# An antibody Fv against the tryptophan face of a cupin protein

A tryptophan on a β-strand, with charged and hydrophobic side chains nearby, was the landmark of this site. The target was a cupin domain-containing protein from an Acidimicrobiia bacterium, possibly just one domain of it.

Target: MPVIRLEEMPEIAQTGPGLDTIIMKKVIGSSKSDPSFTGPDDTSSLSITHVRVWGQLRRTICNESDRVLFIVEGGGVALVGYEPPQGFKSGDFILIPKGTPYECEGDFTYLVINSPAYREGTDFPA

Starting Fv: VH: EVQLVQSGGGLVQPGRSLRLSCTASGFRFYFARMSWVRQAPGKGLEWVGFIDSKALGGTTEYAASVKGRFTISRDDSKSIAYLQMNSLKTEDTAVYYCTRLLRSLLYWGQGTLVTVSS VL: DVVMTQSPLSLPVTPGEPASISCRSSQSLLLYEGYYSLDWYLQKPGQSPQLLIYLASRRASGVPDRFSGSGSGTDFTLKISRVEAEDVGVYYCMQIDKDYTVTFGPGTKVDIK

Predicted starting complex, target first:
């Protein structure tokens, strides 16, 4: 389907220990490698998930995919690898090469773009 | 474990100043928006103001009842939030709580009593 | 400026019986797609407030399942299915707007009768 409508994508909600709330809609990805992906277009070359966050994206590392976070709305603070913390806002891009730990905190909406597509079980605490 | 440990407070005369401190541990303080809430004796909770993280500009906002008299600041190297209270009035008598503010006030300090009386 | 009200302001209860507290806001508390910025806090005698419910319906960690929150738009309810003696205190609803301005309701004092 050439046009994927976000409002038609299933919601996946997660709550972390600090009451962090993460609302995901998986738009593009691989149902073979990510069982929670039920979207209409299935590919292993990349994944795109729309994410709404109130709180913390806890420090995580993925060794398989490069990630880009495109900030749609809101803002927060990111710590990527060992760089100093940086503020981000709507329109910003955050590059997270594979094997680079990162964390964020804020009240924001973003697209996470993985290449290759996200595979379940490849995000580890760092 | 997350802790917010408060200090400062006490008895002061109207028109005087007082500074409250809130020392944070157990989380990355430089990410956090910090807030103050007060409670007059026998009364409900009243928000006082917040200070944002410095990475987001370190901006402050205040309730109308304290704006112009109170200043919130932070020292990220020590993980301390401050409430500077100037031109104190008897109606500022309250227990003052520091808290971490995002979409909820999950973590609260133990409270610090400020009594403003002649 | 969001105005928060609560009903009742005083609620005597008998242990083992249900209790219900209403909160109303002067404007919609909608944040995002059915999620509302409405918290419930309990302040037990002599203690700091503690979070019970956030986003209108989600229990905070360690909060017993006898506490539940519901509501939407401007009308919200906290329910305690079976009140226990340890539930005595003042219950506050609270909202945080998009600019992080905080407003508390006036509080509901829950006492054992």

All structures here were predicted, and every binding outcome was computed from them rather than measured.

Numbering runs sequentially along each chain. Binder residues are marked heavy or light, and unmarked ones, like that tryptophan, Trp54, belong to the target. Each variant was compared with the template, meaning the best design up to that point.

## The CDR3 loops and the acidic strand

After heavy R100G + R103Y, the binder was predicted to bind far more loosely. Heavy Arg100 had formed a salt bridge with Glu105, while heavy Arg103 had paired with Asp107 and lain against Trp54. The variant could not be placed reliably, so its contacts were unknown, but neither glycine nor tyrosine can supply the positive charge those carboxylates presumably favored.

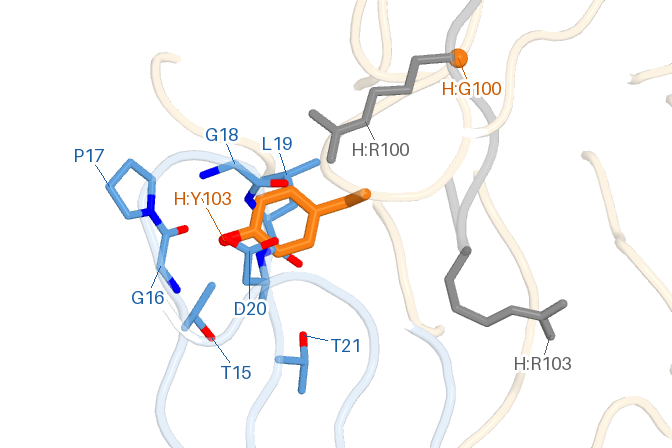
Heavy R100G + R103Y laid onto the template's pose near Gly18, Leu19 and Asp20, with old side chains gray, new ones orange and target residues blue. Each close-up shows one of several predicted models, with close polar atoms joined by dashes; some don't hold up in repeat predictions, and the text doesn't count them.

Heavy L106I + light A60I left the predicted hold about the same. Heavy Ile106 covered Gly18 and Leu19 as the leucine had, and light Ile60 rested on Leu19, which the alanine had only grazed. Heavy Arg28 also lost its like-charge approach to Arg59. None of this added up to a gain, and the starting Fv remained the template.

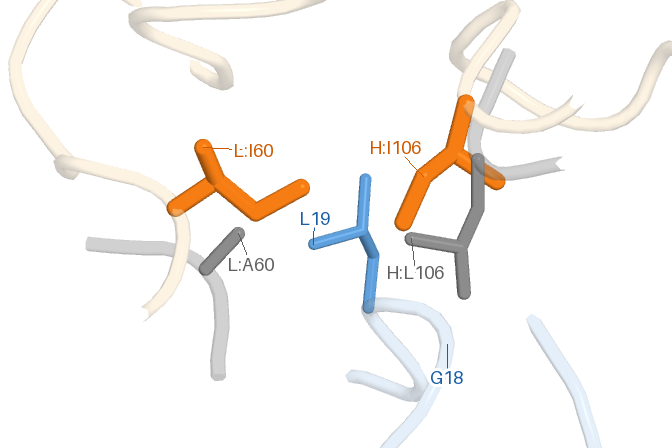
Heavy L106I + light A60I beside Gly18 and Leu19.

Heavy R103M + light Y100H came out as a much looser binder in the prediction, with no dependable pose. Both original residues had engaged Asp107, the arginine through its salt bridge and the tyrosine through packing and a hydrogen bond. Methionine might still cover Trp54, but it has no charge, so weakened pairing with Asp107 was a plausible cause.

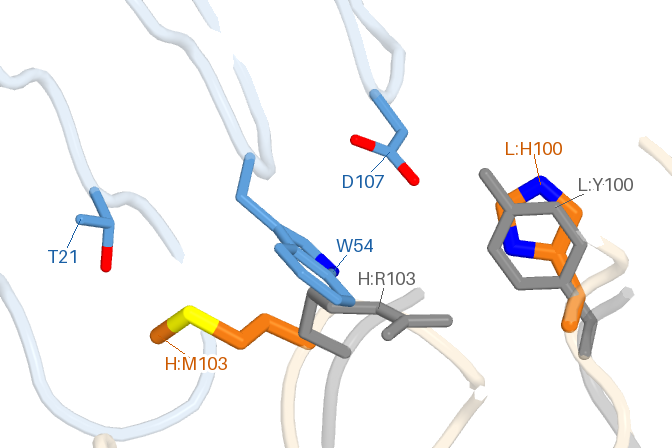
Heavy R103M + light Y100H with Thr21, Trp54 and Asp107.

## Light CDR1 and the Leu19 patch

With heavy L106F + light Y32W applied, predicted binding fell sharply. Heavy Leu106 had sat on Gly18 and Leu19, and light Tyr32 against Ile23, Arg52 and Trp54. Both swaps added bulk where the template already made contact. Crowding at either spot could explain the result, though the model was too uncertain to show it.

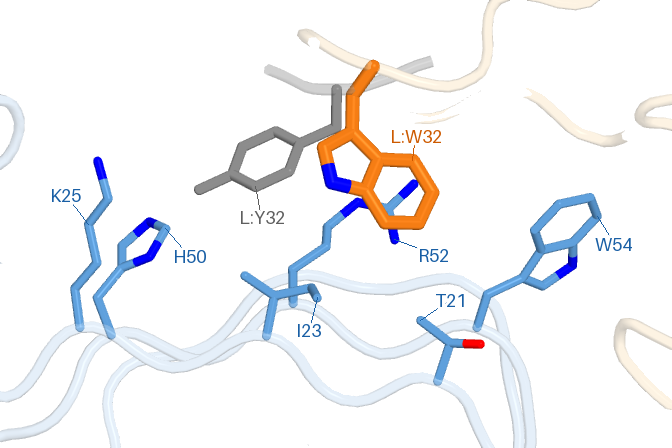
Light Y32W among Ile23, Arg52 and Trp54.

After light Y32K + Y35E, the binder likely bound more loosely, and its position became uncertain. Both tyrosines had packed on Ile23 and Trp54, and light Tyr35 had also contacted and hydrogen-bonded to Glu11. Charged chains probably replaced those rings poorly, particularly with a lysine near Arg52 and a glutamate near Glu11.

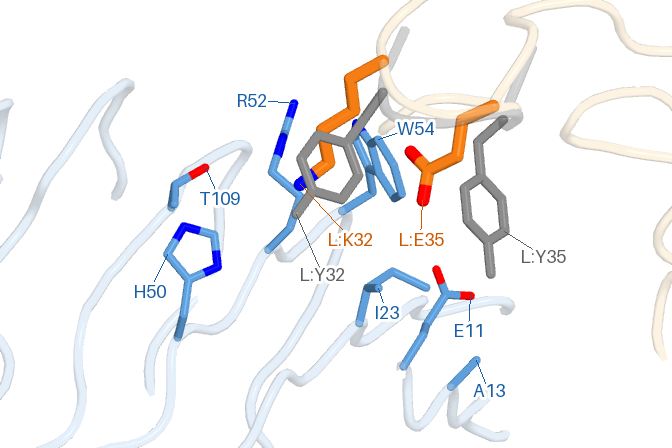
Light Y32K + Y35E laid onto the template's pose near Glu11, Ile23, Arg52 and Trp54.

Heavy L106D + light R58I loosened the computed hold greatly and left no trustworthy pose. The first swap put a carboxylate where leucine had covered Gly18 and Leu19, and the second removed a hydrogen bond to Thr15. Burying charge against a nonpolar patch is usually costly, but this variant alone could not separate the two effects.

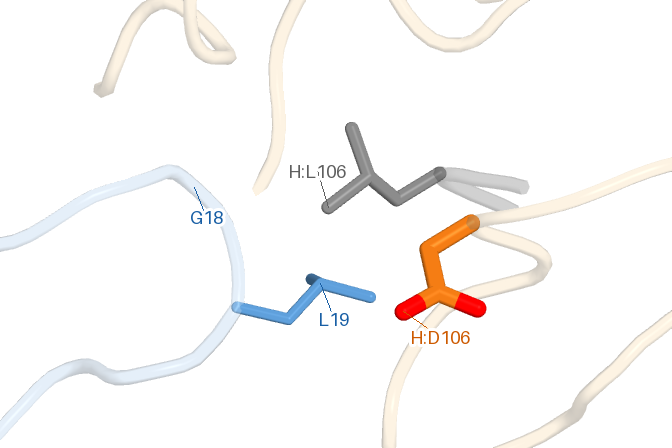
Heavy L106D next to Gly18 and Leu19.

Light Y32E + S61Y gave a looser predicted binder than the template, again without a settled pose. Light Ser61 had made no consistent contact, which made the loss of light Tyr32 the easier explanation. Glutamate could in principle pair with Arg52, but it lacks a flat face for Ile23 and Trp54.

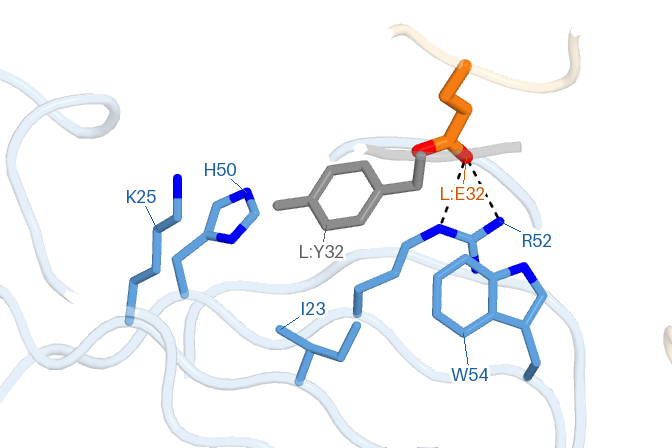
Light Y32E near Ile23, Arg52 and Trp54.

## The CDR2 loops and their neighbors

When heavy A32N + L56G was applied, expected binding dropped steeply. Heavy Ala32 had just brushed Glu105, and heavy Leu56 had covered Gly76 and Val77. No reliable complex emerged. Glycine would have stripped away that nonpolar cover, and asparagine may have been awkward in the space of an alanine.

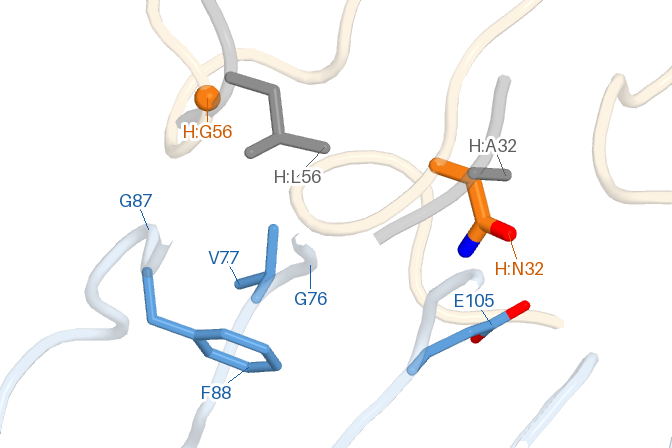
Heavy A32N + L56G around Gly76, Val77 and Glu105.

After light R58I + T101I, the binder was predicted to bind tighter. Light Ile58 packed on Thr15 in place of the arginine's hydrogen bond, a reasonable match for threonine's methyl group. Light position 101 had no steady contact before or after. Elsewhere, heavy Phe31 picked up Cys104 and heavy Tyr30 lost Leu79.

Neither swap could take sole credit, but this variant became the template. It also suggested that heavy L106D had been the main problem in the earlier pairing with light R58I.

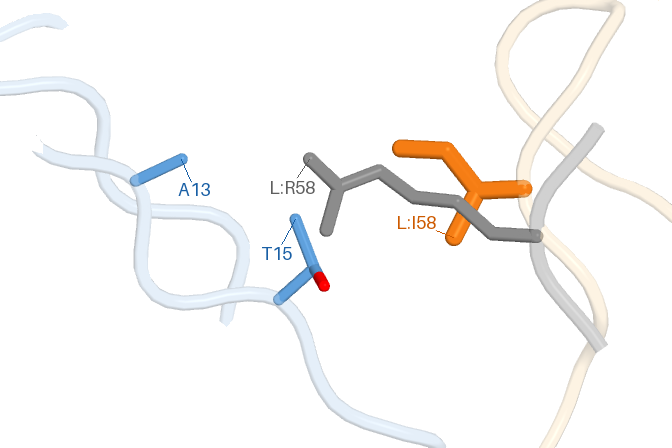
Light R58I beside Ala13 and Thr15.

Heavy R103Y + light S61G made the predicted hold far looser, and the binder could not be placed with confidence. Light Ser61 had only skimmed Pro17, whereas heavy Arg103 still bridged to Asp107 and packed on Trp54. Losing the arginine was the likelier cause, consistent with the earlier tyrosine and methionine variants.

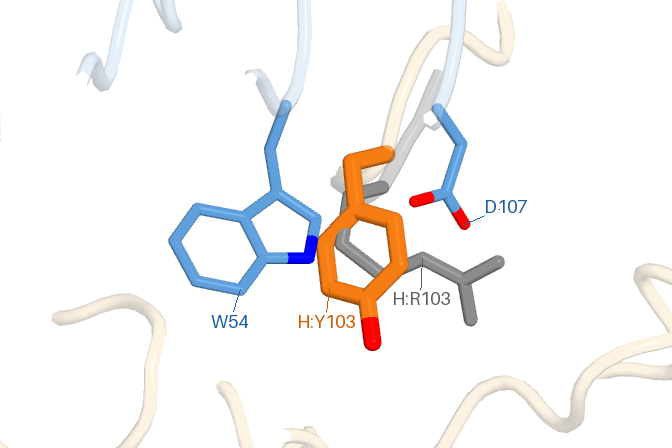
Heavy R103Y with Trp54 and Asp107.

Heavy L56Y + light Y54H was a much weaker binder by prediction, with an unresolved pose. Heavy Leu56 had rested on Gly76 and Val77, and in this template light Tyr54, a framework residue, hydrogen-bonded to the Gly16 backbone. Tyrosine may have been too large for the first spot, or histidine too short for the second.

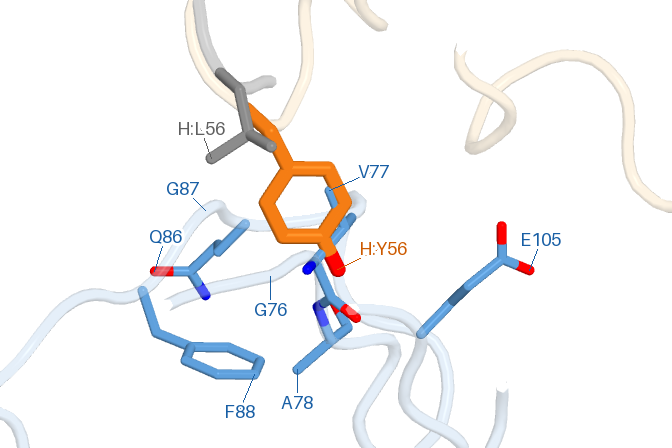
Heavy L56Y laid onto the template's pose near Gly76, Val77 and Gly87.

## Around Trp54

With heavy R103K + light Y35F, computed binding went down a long way and no convincing pose remained. Lysine kept the charge for Asp107 but gave up the flat guanidinium group that can stack on a ring like Trp54. Phenylalanine kept a ring for Ile23 and Trp54 but lost the hydroxyl that had bonded to Glu11. At least one of these fine details apparently mattered.

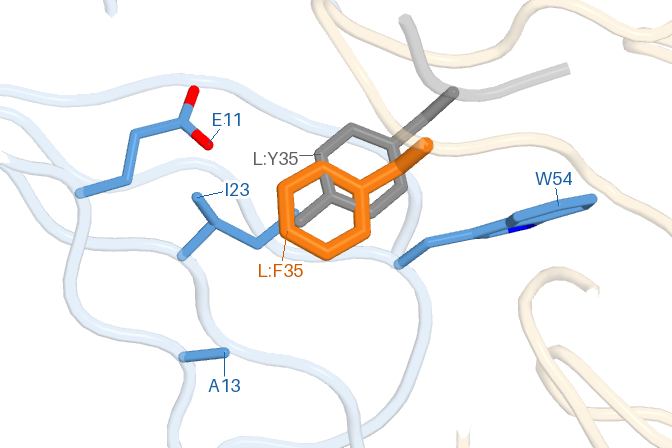
Light Y35F among Glu11, Ile23 and Trp54.

After light Y32S + Y54P, the binder likely bound far more loosely, and its placement was unreliable. Serine was too small to reproduce the packing of light Tyr32 on His50, Arg52 and Trp54. Proline removed the side-chain hydrogen bond from light Tyr54 to Gly16 and may also have distorted the framework strand.

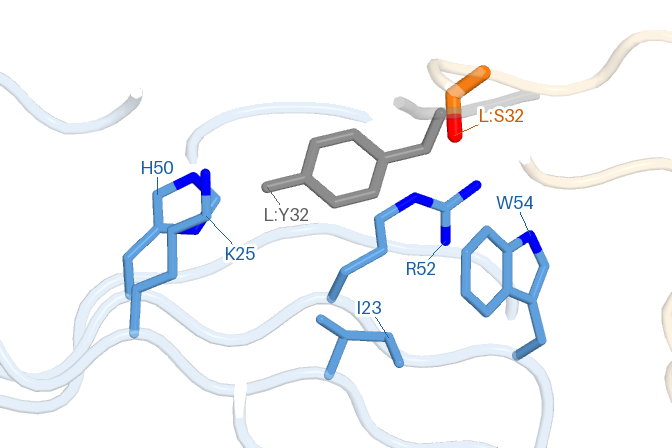
Light Y32S facing His50, Arg52 and Trp54.

## Heavy CDR1 and the CDR3 loops

Heavy F31M + light Y100F tightened the predicted hold. Heavy Met31 kept the phenylalanine's contacts with Val77, Leu79, Glu103 and Cys104 but dropped Glu105. Light Phe100 packed on Asp107, which the tyrosine had hardly reached in this template, and heavy Ala55 gained a backbone-to-backbone hydrogen bond with Gly87. The flexible methionine may have let the heavy chain settle closer, although the swaps were not separated. This variant became the template.

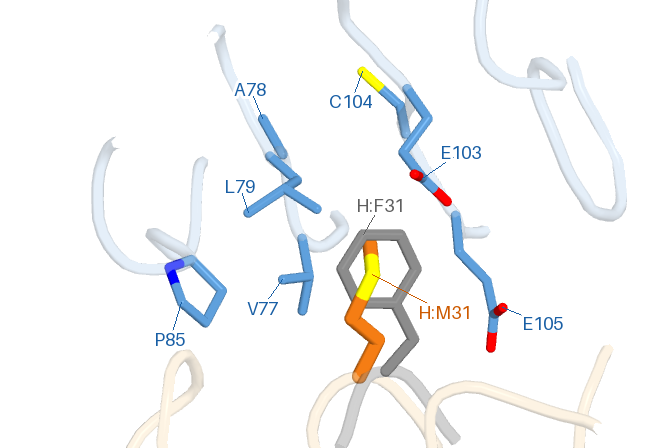
Heavy F31M against Val77, Leu79, Glu103 and Cys104.

Heavy R100L + S104Q was predicted to bind much more loosely than that template. Heavy Leu100 made no steady contact, so the salt bridge to Glu105 was gone. Heavy Gln104 only grazed Leu19, where the serine had packed, and the bond from heavy Ala55 to Gly87 disappeared. Together with the glycine variant, this suggested that Glu105 needed its positive partner, though the glutamine may have contributed.

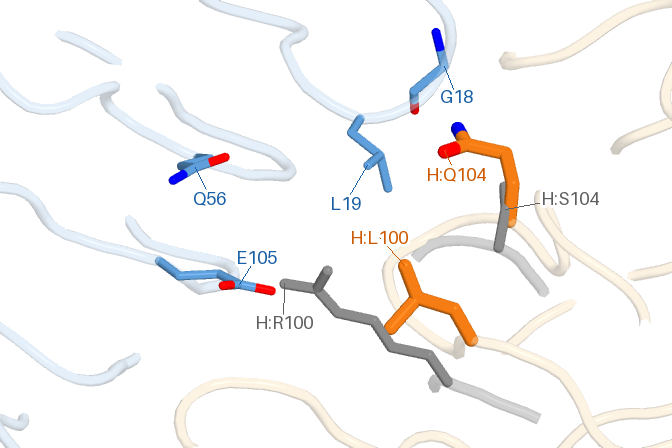
Heavy R100L + S104Q with Leu19 and Glu105.

When heavy Y30I + L102K was applied, predicted binding went up. Heavy Ile30 stayed on Pro85 as the tyrosine had, and heavy Met31 now reached Pro85 too. Heavy Lys102 gave up the leucine's contact with Leu19, kept packing on Glu105 and formed a salt bridge with Asp20. That bridge plausibly outweighed the lysine's closeness to the target's Arg58, but the gain belonged to the pair, and both swaps were kept.

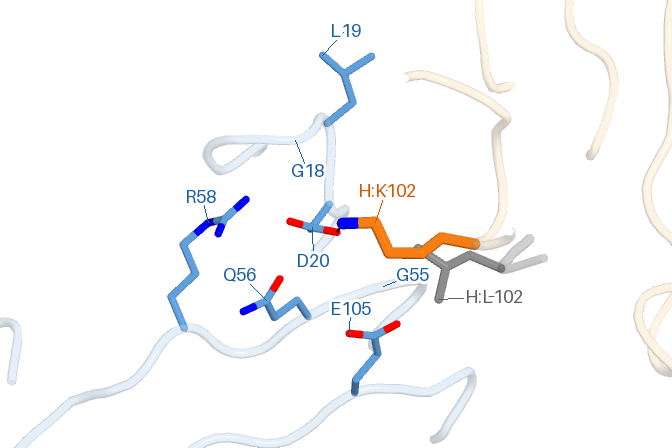
Heavy L102K near Asp20, Arg58 and Glu105.

## What this target wanted

That last variant was the best overall, with a confidently modelled interface and far tighter predicted binding than the starting Fv. It carried heavy Y30I + F31M + L102K and light R58I + Y100F + T101I.

Final Fv: VH: EVQLVQSGGGLVQPGRSLRLSCTASGFRFIMARMSWVRQAPGKGLEWVGFIDSKALGGTTEYAASVKGRFTISRDDSKSIAYLQMNSLKTEDTAVYYCTRLKRSLLYWGQGTLVTVSS VL: DVVMTQSPLSLPVTPGEPASISCRSSQSLLLYEGYYSLDWYLQKPGQSPQLLIYLASIRASGVPDRFSGSGSGTDFTLKISRVEAEDVGVYYCMQIDKDFIVTFGPGTKVDIK

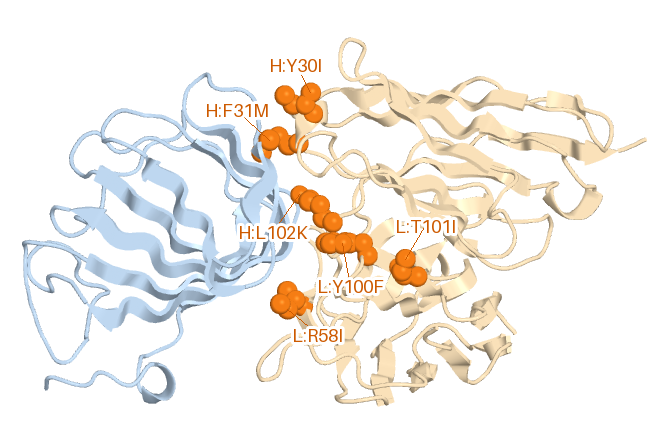
The final complex, with the target pale blue, the binder pale orange and side chains that differ from the start as orange spheres.

Because swaps came in pairs, these preferences were inferences. The predictions favored a positively charged heavy CDR3, with heavy Arg100 on Glu105, heavy Lys102 on Asp20, and heavy Arg103 spanning Asp107 and Trp54. Around Trp54 and Ile23 they favored tyrosines at light 32 and 35, the latter also bonding to Glu11.

The nonpolar patches suited medium-sized hydrophobic side chains: heavy Ile30 and Met31 around Pro85 and Leu79, heavy Leu56 on Val77, and leucine or isoleucine at heavy 106 on Leu19. Light Phe100 served at Asp107 without a hydroxyl, and light Tyr54 was best left alone.

The predictions disfavored variants that replaced either heavy CDR3 arginine, changed the light CDR1 tyrosines, put charge or an aromatic ring at heavy 106, or made heavy 56 much smaller or larger.